The target is a phage protein from Streptococcus.

Target sequence: MNRKYKTKGTQEPTPRIRVAREHYERIIDLADECDMKLIDVLNQLLDFALEYAEVEEIQIPVKSLRVGGEKDGDD

Starting minibinder: MSDEEIEALVRRLLKNYPELAEYEDELIIEARQLYKELKAGENLDSNYAEIFSSGKVAEQSASKSRLFQYMIEDIIAELRRELNQ

Co-folded model of the target and the binder:
Amino acid sequence: MNRKYKTKGTQEPTPRIRVAREHYERIIDLADECDMKLIDVLNQLLDFALEYAEVEEIQIPVKSLRVGGEKDGDD
Amino acid sequence: MSDEEIEALVRRLLKNYPELAEYEDELIIEARQLYKELKAGENLDSNYAEIFSSGKVAEQSASKSRLFQYMIEDIIAELRRELNQ
Repeated sequence: MNRKYKTKGTQEPTPRIRVAREHYERIIDLADECDMKLIDVLNQLLDFALEYAEVEEIQIPVKSLRVGGEKDGDD
Repeated sequence: MSDEEIEALVRRLLKNYPELAEYEDELIIEARQLYKELKAGENLDSNYAEIFSSGKVAEQSASKSRLFQYMIEDIIAELRRELNQ
């Protein structure tokens, strides 16, 4: 009977983020030292790091074989 | 392994972590999810750890978060043992 109703709405797992163990250990040490929650430390670090993130478009030349000529108008 | 067996596993392991008693329901739910992941062949590698992003678990102090992660790792180890039988 005690397993009767933990209710359907409470059966979802807590959302989580997997991080490399090395990063986890550094983050939790900071949280402990600063008396902060683990997720708050992570978010502060991400806030800083994401200001420096940039999307870069790079062009990578490739070689291809072409046989025959091209027509006027090209394809 | 049945849901009842997973609950019993969590309650047994909680004796080693009395500070986490208030999270029994959360741990049971997590253990069921971890079992599904292990059965599906997911790699729950010890080179990774979990940071919980919301809810009651995310509000834990750093010291409880350490214990919570140790408890999760103990759960994974026991679940792996059951799957290898």

All structures and changes in binding described here were computed, not measured.

The first design put tyrosine in place of Phe52, on the binder's strand, and was predicted to bind more weakly than the starting sequence, the initial baseline. Phenylalanine had rested against the target's Thr14 and Arg16. Tyrosine adds only a hydroxyl, but the variant could not be placed reliably on the target, so no contacts explain the loss.

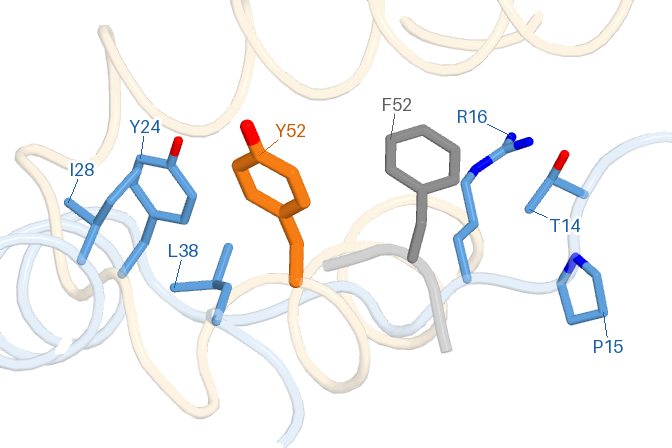
Tyrosine in place of Phe52, laid onto the baseline's pose near Thr14, Pro15 and Arg16, with the old side chain gray, the new one orange and the target's residues blue. Here and below, any dashes link polar atoms that lie close in one sampled model; the text counts only contacts that most of the models share.

Valine in place of both Ala58 and Gln60, in a binder loop, gave a poorer predicted binder. Both original residues had grazed the target's Lys37, and Ala58 also Ile39. Branched valines may restrict a loop's shape, but the modelled complex was too uncertain to test that idea or separate the swaps.

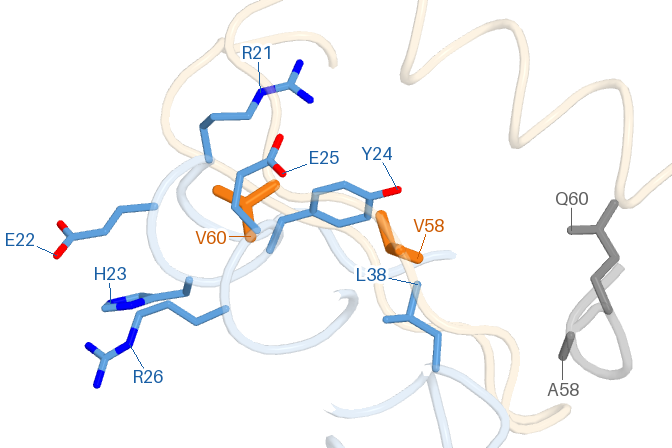
Valines in place of Ala58 and Gln60, laid onto the baseline's pose, with target residues including Arg21, Tyr24 and Leu38.

With proline in place of Phe52, the binder was expected to be weaker. Proline removes the aromatic ring that lay against the target's Thr14 and Arg16, and its constrained backbone suits strands poorly. Either could have mattered, though no dependable structure emerged.

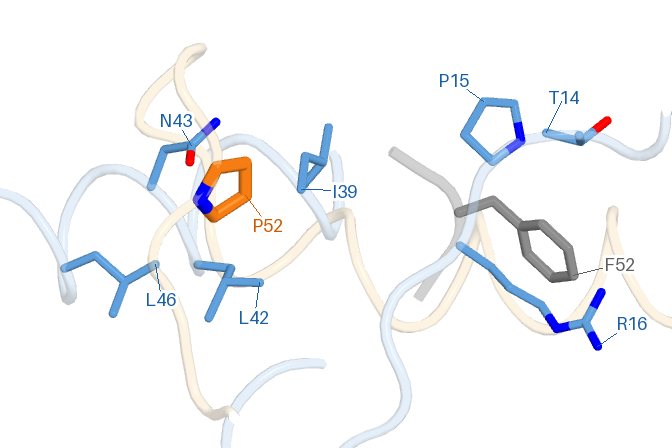
Proline in place of Phe52, laid onto the baseline's pose, with the target's Thr14, Pro15, Arg16 and Ile39.

Next came aspartate in place of Asn47, in the loop before the strand, and histidine in place of Phe52. This design was predicted to bind more weakly. Asn47 had been hydrogen-bonded to the target's Arg21 backbone to backbone, a link aspartate could in principle keep, while histidine offered Thr14 and Arg16 a smaller, more polar ring. The variant's placement was uncertain, and neither swap could be singled out.

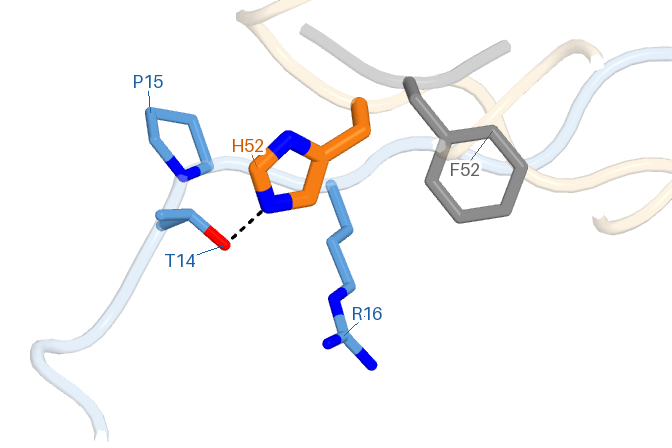
Histidine in place of Phe52, beside the target's Thr14, Pro15 and Arg16.

Asparagine in place of Ser53, just past the strand, left predicted binding about the same. Serine had hydrogen-bonded to the backbone of the target's Pro15 through both its own backbone and its hydroxyl. Asparagine kept the backbone link and traded the other for contact with Pro15 and Ile39, apparently an even exchange.

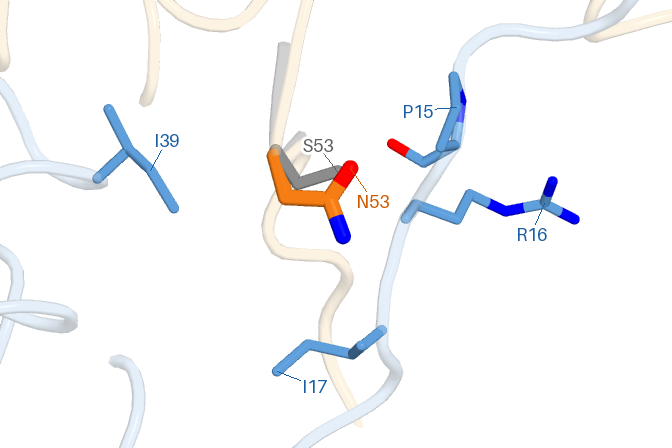
Asparagine in place of Ser53, among the target's Pro15, Arg16, Ile17 and Ile39.

The design with threonine in place of Ser53 was predicted to bind far more tightly, and it became the baseline. Threonine retained serine's hydrogen bonds to Pro15 while also nestling against the target's Arg16, Ile17 and Ile39. Its methyl group probably supplied nonpolar contact without sacrificing the hydroxyl, a combination asparagine could not offer. Elsewhere, the binder's Ser65 reached the target's Leu38, while its Glu37 lost a salt bridge to Arg16.

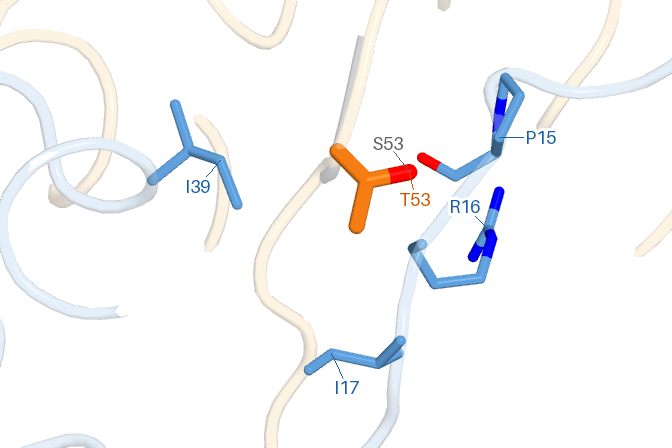
Threonine in place of Ser53, among the target's Pro15, Arg16, Ile17 and Ile39.

Asparagine in place of loop residue Ser54, together with phenylalanine in place of Arg66 on the third helix, made a poorer predicted binder. Position 54 only brushed the target's Thr14 and Pro15 either way. Arg66, however, had formed salt bridges with Glu25, Asp29 and Asp32 on a target helix, and phenylalanine kept only its contact with Ile28. Losing a positive charge at this acidic patch was the likelier cause, although the swaps were not tested apart.

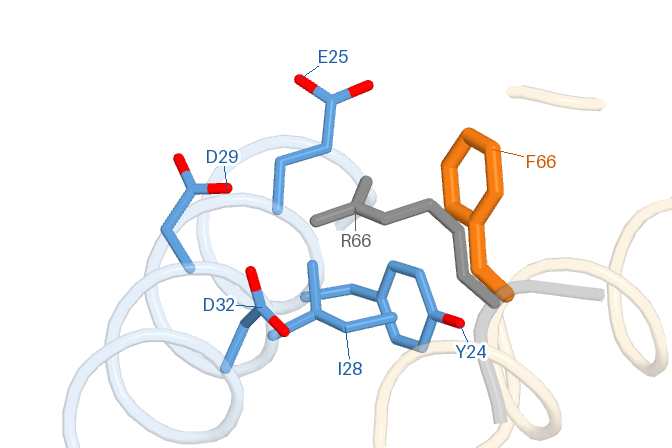
Phenylalanine in place of Arg66, facing the target's Glu25, Ile28, Asp29 and Asp32.

Tyrosine in place of Phe52 was then tried with Thr53 present. The result was expected to be a stronger binder and was carried forward. Tyrosine lay against the target's Thr14 and Arg16 just as phenylalanine had, so its own contacts did not explain the gain. Around it, the binder's Glu37 regained its salt bridge to Arg16 as Glu50 lost its own, and Tyr48 added a hydrogen bond to Arg21. The same swap had fared worse beside Ser53, which suggests that its value depended on its neighbour.

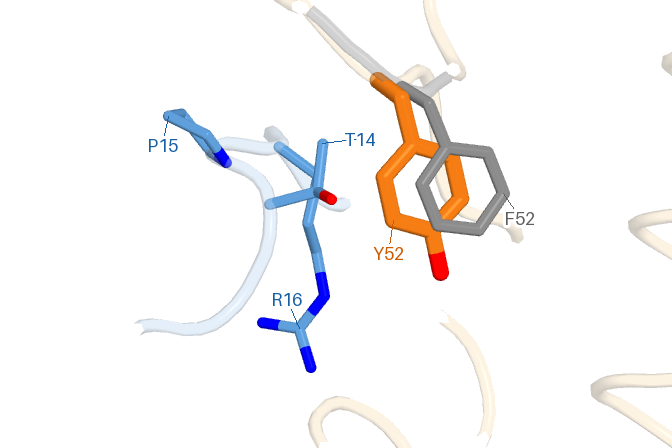
Tyrosine in place of Phe52, beside the target's Thr14, Pro15 and Arg16.

Predicted binding hardly moved with aspartate in place of Glu73, on the third helix, and the baseline stayed. The shorter acid still formed a salt bridge with the target's Arg21, so the exact length of this side chain seemed unimportant.

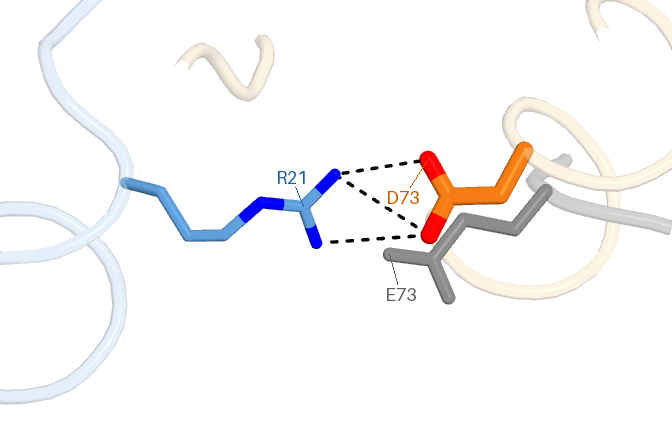
Aspartate in place of Glu73, facing the target's Arg21.

Glutamine in place of Glu26, on the second helix, was predicted to make the binder bind more weakly. Glutamate had only skimmed the target's Thr14, whereas glutamine hydrogen-bonded to it. The binder's Glu30 also bonded to Thr14, but lost its salt bridge to Arg16, and Glu37 lost one to Arg18. The new hydrogen bonds may not have repaid the lost charge pairs.

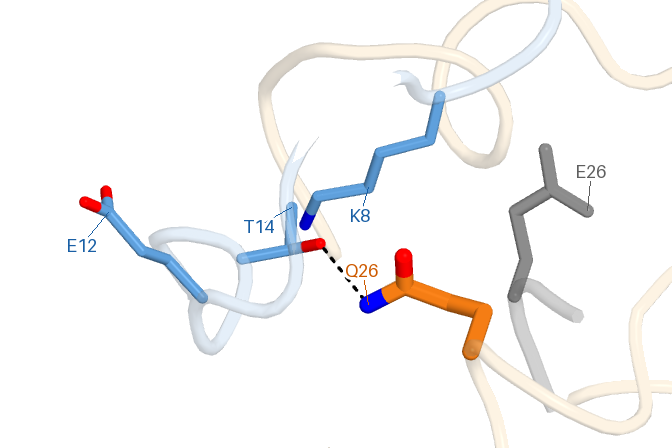
Glutamine in place of Glu26, near the target's Lys8, Glu12 and Thr14.

Another design combined isoleucine in place of loop residue Leu44 with phenylalanine in place of Glu50, on the strand. It was a better predicted binder, and both swaps entered the baseline. Leu44 had touched the target's Arg18; isoleucine made no lasting contact, though the backbone of neighbouring Asn43 now hydrogen-bonded to that arginine. Glu50 had leaned on Arg16 and formed a salt bridge with Arg18, whereas phenylalanine lay against both. Aromatic rings can stack well with arginine, which may have outweighed the lost bridge, but the credit belongs to the pair of swaps.

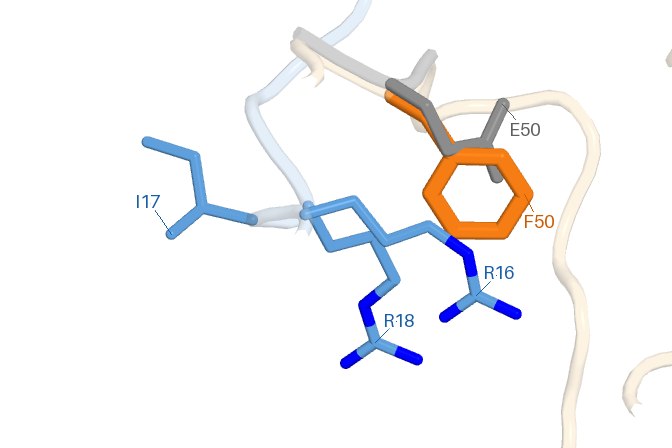
Phenylalanine in place of Glu50, with the target's Arg16, Ile17 and Arg18.

With isoleucine in place of Ala58, in the loop after the strand, the binder was expected to be about as strong as the baseline. The larger side chain settled against the target's Ile39, which alanine had scarcely reached. The binder's Thr53 lost its own contact with Ile39, however, so one residue may simply have taken over from another.

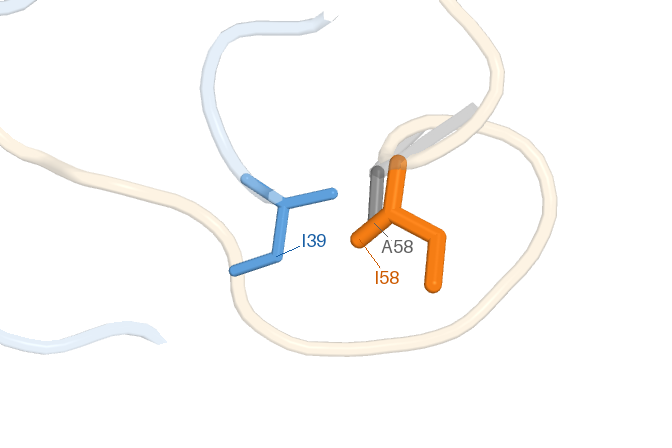
Isoleucine in place of Ala58, next to the target's Ile39.

Valine in place of Ile29, on the second helix, and aspartate in place of Ala49, on the strand, yielded a design predicted to bind more weakly. Isoleucine had spanned the target's loop from Thr10 to Pro13, but the shorter valine reached only Gln11 and Pro13. Aspartate kept alanine's backbone bond to Val19 and contact with Tyr24, and it gained a salt bridge to Arg21, but it also sat near the like-charged Glu25. Reduced loop contact, repulsion or both could have been responsible.

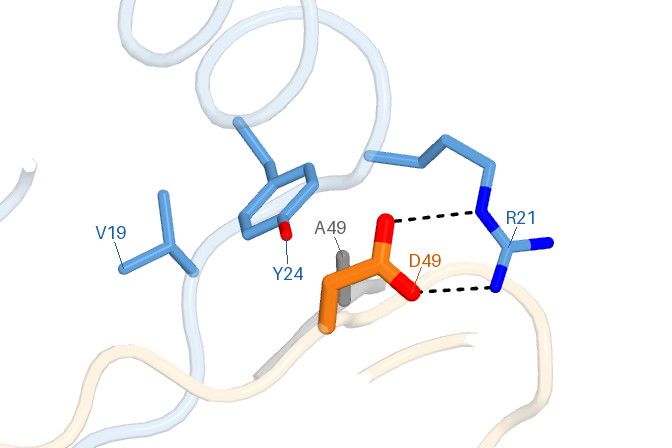
Aspartate in place of Ala49, among the target's Val19, Arg21 and Tyr24.

Two strand swaps followed, leucine in place of Tyr48 and aspartate in place of Tyr52, and they produced a far poorer predicted binder. Tyr48 had covered the target's Arg18, Val19 and Ala20, and Tyr52 had covered Thr14 and Arg16. The variant had no trustworthy position on the target. Removing both rings plausibly stripped away too much contact surface, and aspartate is also a poor strand former.

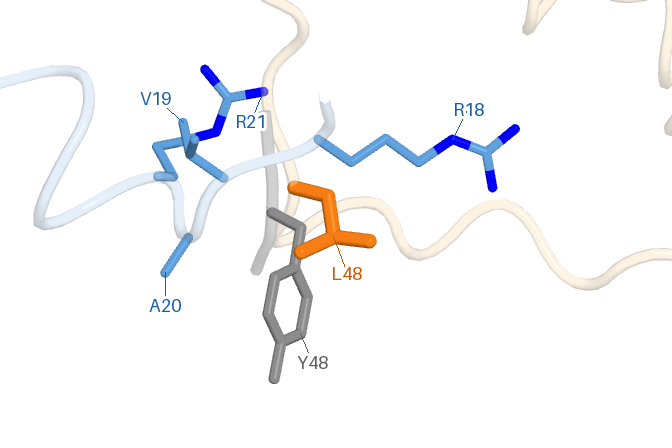
Leucine in place of Tyr48, alongside the target's Arg18, Val19, Ala20 and Arg21.

Arginine in place of Glu37, on the second helix, paired with tryptophan in place of Tyr48, was expected to give a weaker binder. Tryptophan preserved tyrosine's contacts from Arg18 to Arg21 on the target. At position 37, a salt bridge to Arg16 gave way to a positive charge close to both Arg16 and Arg18. That repulsion was the more probable cause, though tryptophan was never tried alone.

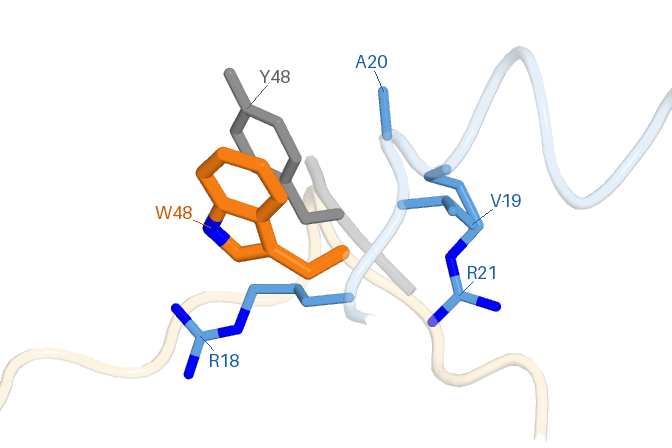
Tryptophan in place of Tyr48, alongside the target's Arg18, Val19, Ala20 and Arg21.

A design with histidine in place of loop residue Asn43 and valine in place of Ala49 was predicted to bind about as tightly as the baseline, which was retained. Position 43 lost its backbone hydrogen bond to the target's Arg18, as did Tyr48 its bond to Arg21. Valine held on to Val19 and Tyr24 and added contact with Arg21. Small gains and losses may have cancelled.

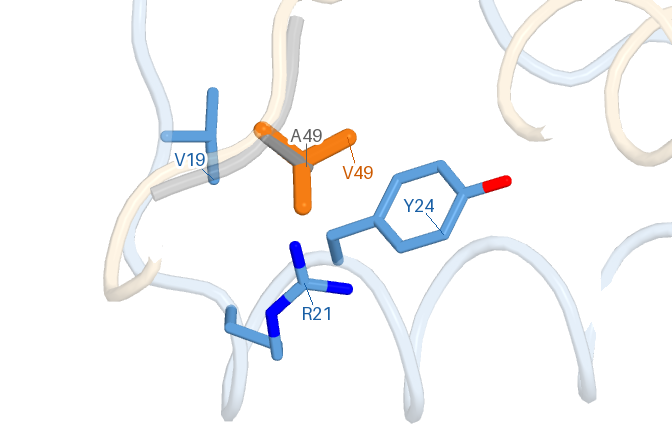
Valine in place of Ala49, among the target's Val19, Arg21 and Tyr24.

With glycine in place of Ala49 and tyrosine in place of Phe50, both on the strand, the binder was predicted to bind far more weakly. Glycine removes the methyl that had met the target's Tyr24 and may loosen the backbone paired with Val19. Tyrosine adds a hydroxyl to the ring that had lain against Arg16 and Arg18. No credible complex was obtained, so the contribution of each swap remained unknown.

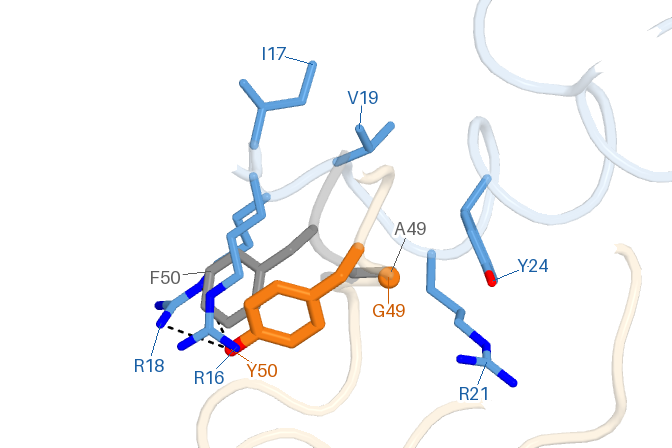
Glycine in place of Ala49 and tyrosine in place of Phe50, with the target's Arg16, Arg18, Val19 and Tyr24.

The best design overall carried Ile44, Phe50, Tyr52 and Thr53. Its interface was modelled with confidence, and it was predicted to bind far more tightly than the starting minibinder.

Final sequence: MSDEEIEALVRRLLKNYPELAEYEDELIIEARQLYKELKAGENIDSNYAFIYTSGKVAEQSASKSRLFQYMIEDIIAELRRELNQ

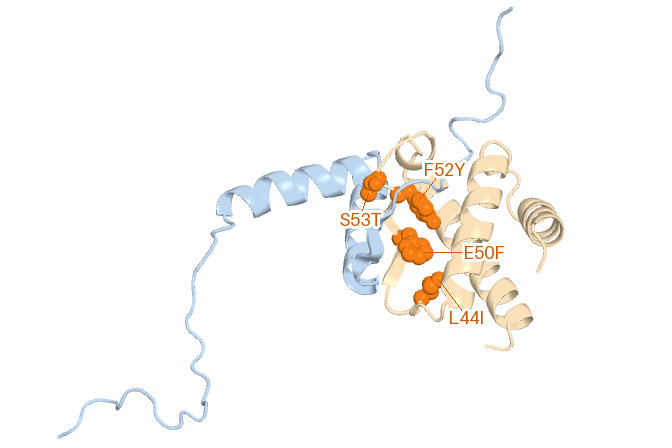
The whole final complex, with the target pale blue, the binder pale orange and the side chains that differ from the start as orange spheres.

For this target, the predictions favored a binder strand and flanking residues that paired backbone to backbone with the target's Pro15, Ile17, Val19 and Arg21. Threonine at binder position 53 gave the clearest gain, offering a hydroxyl to Pro15 and nonpolar contact to Ile17 and Ile39. Aromatic side chains at 48, 50 and 52 covered the target from Thr14 to Ala20, with Phe50 adopted alongside Ile44 and Tyr52 favored only once Thr53 was present. Between them, a small nonpolar residue at 49 met Tyr24, and Ile51, never varied, sat against Val19, Leu38 and Leu42.

Around this core, the predictions favored complementary charges: acids at binder positions 30 and 37 for the target's Arg16, either acid at 73 for Arg21, and arginine at 66 for Asp29 and Asp32. They disfavored proline at 52 and the neutralizing of Glu26. Judging from paired swaps, they also argued against removing the strand's aromatic rings, putting glycine or aspartate at 49, shortening Ile29, losing the charge at 66 or bringing a positive charge near Arg16 and Arg18.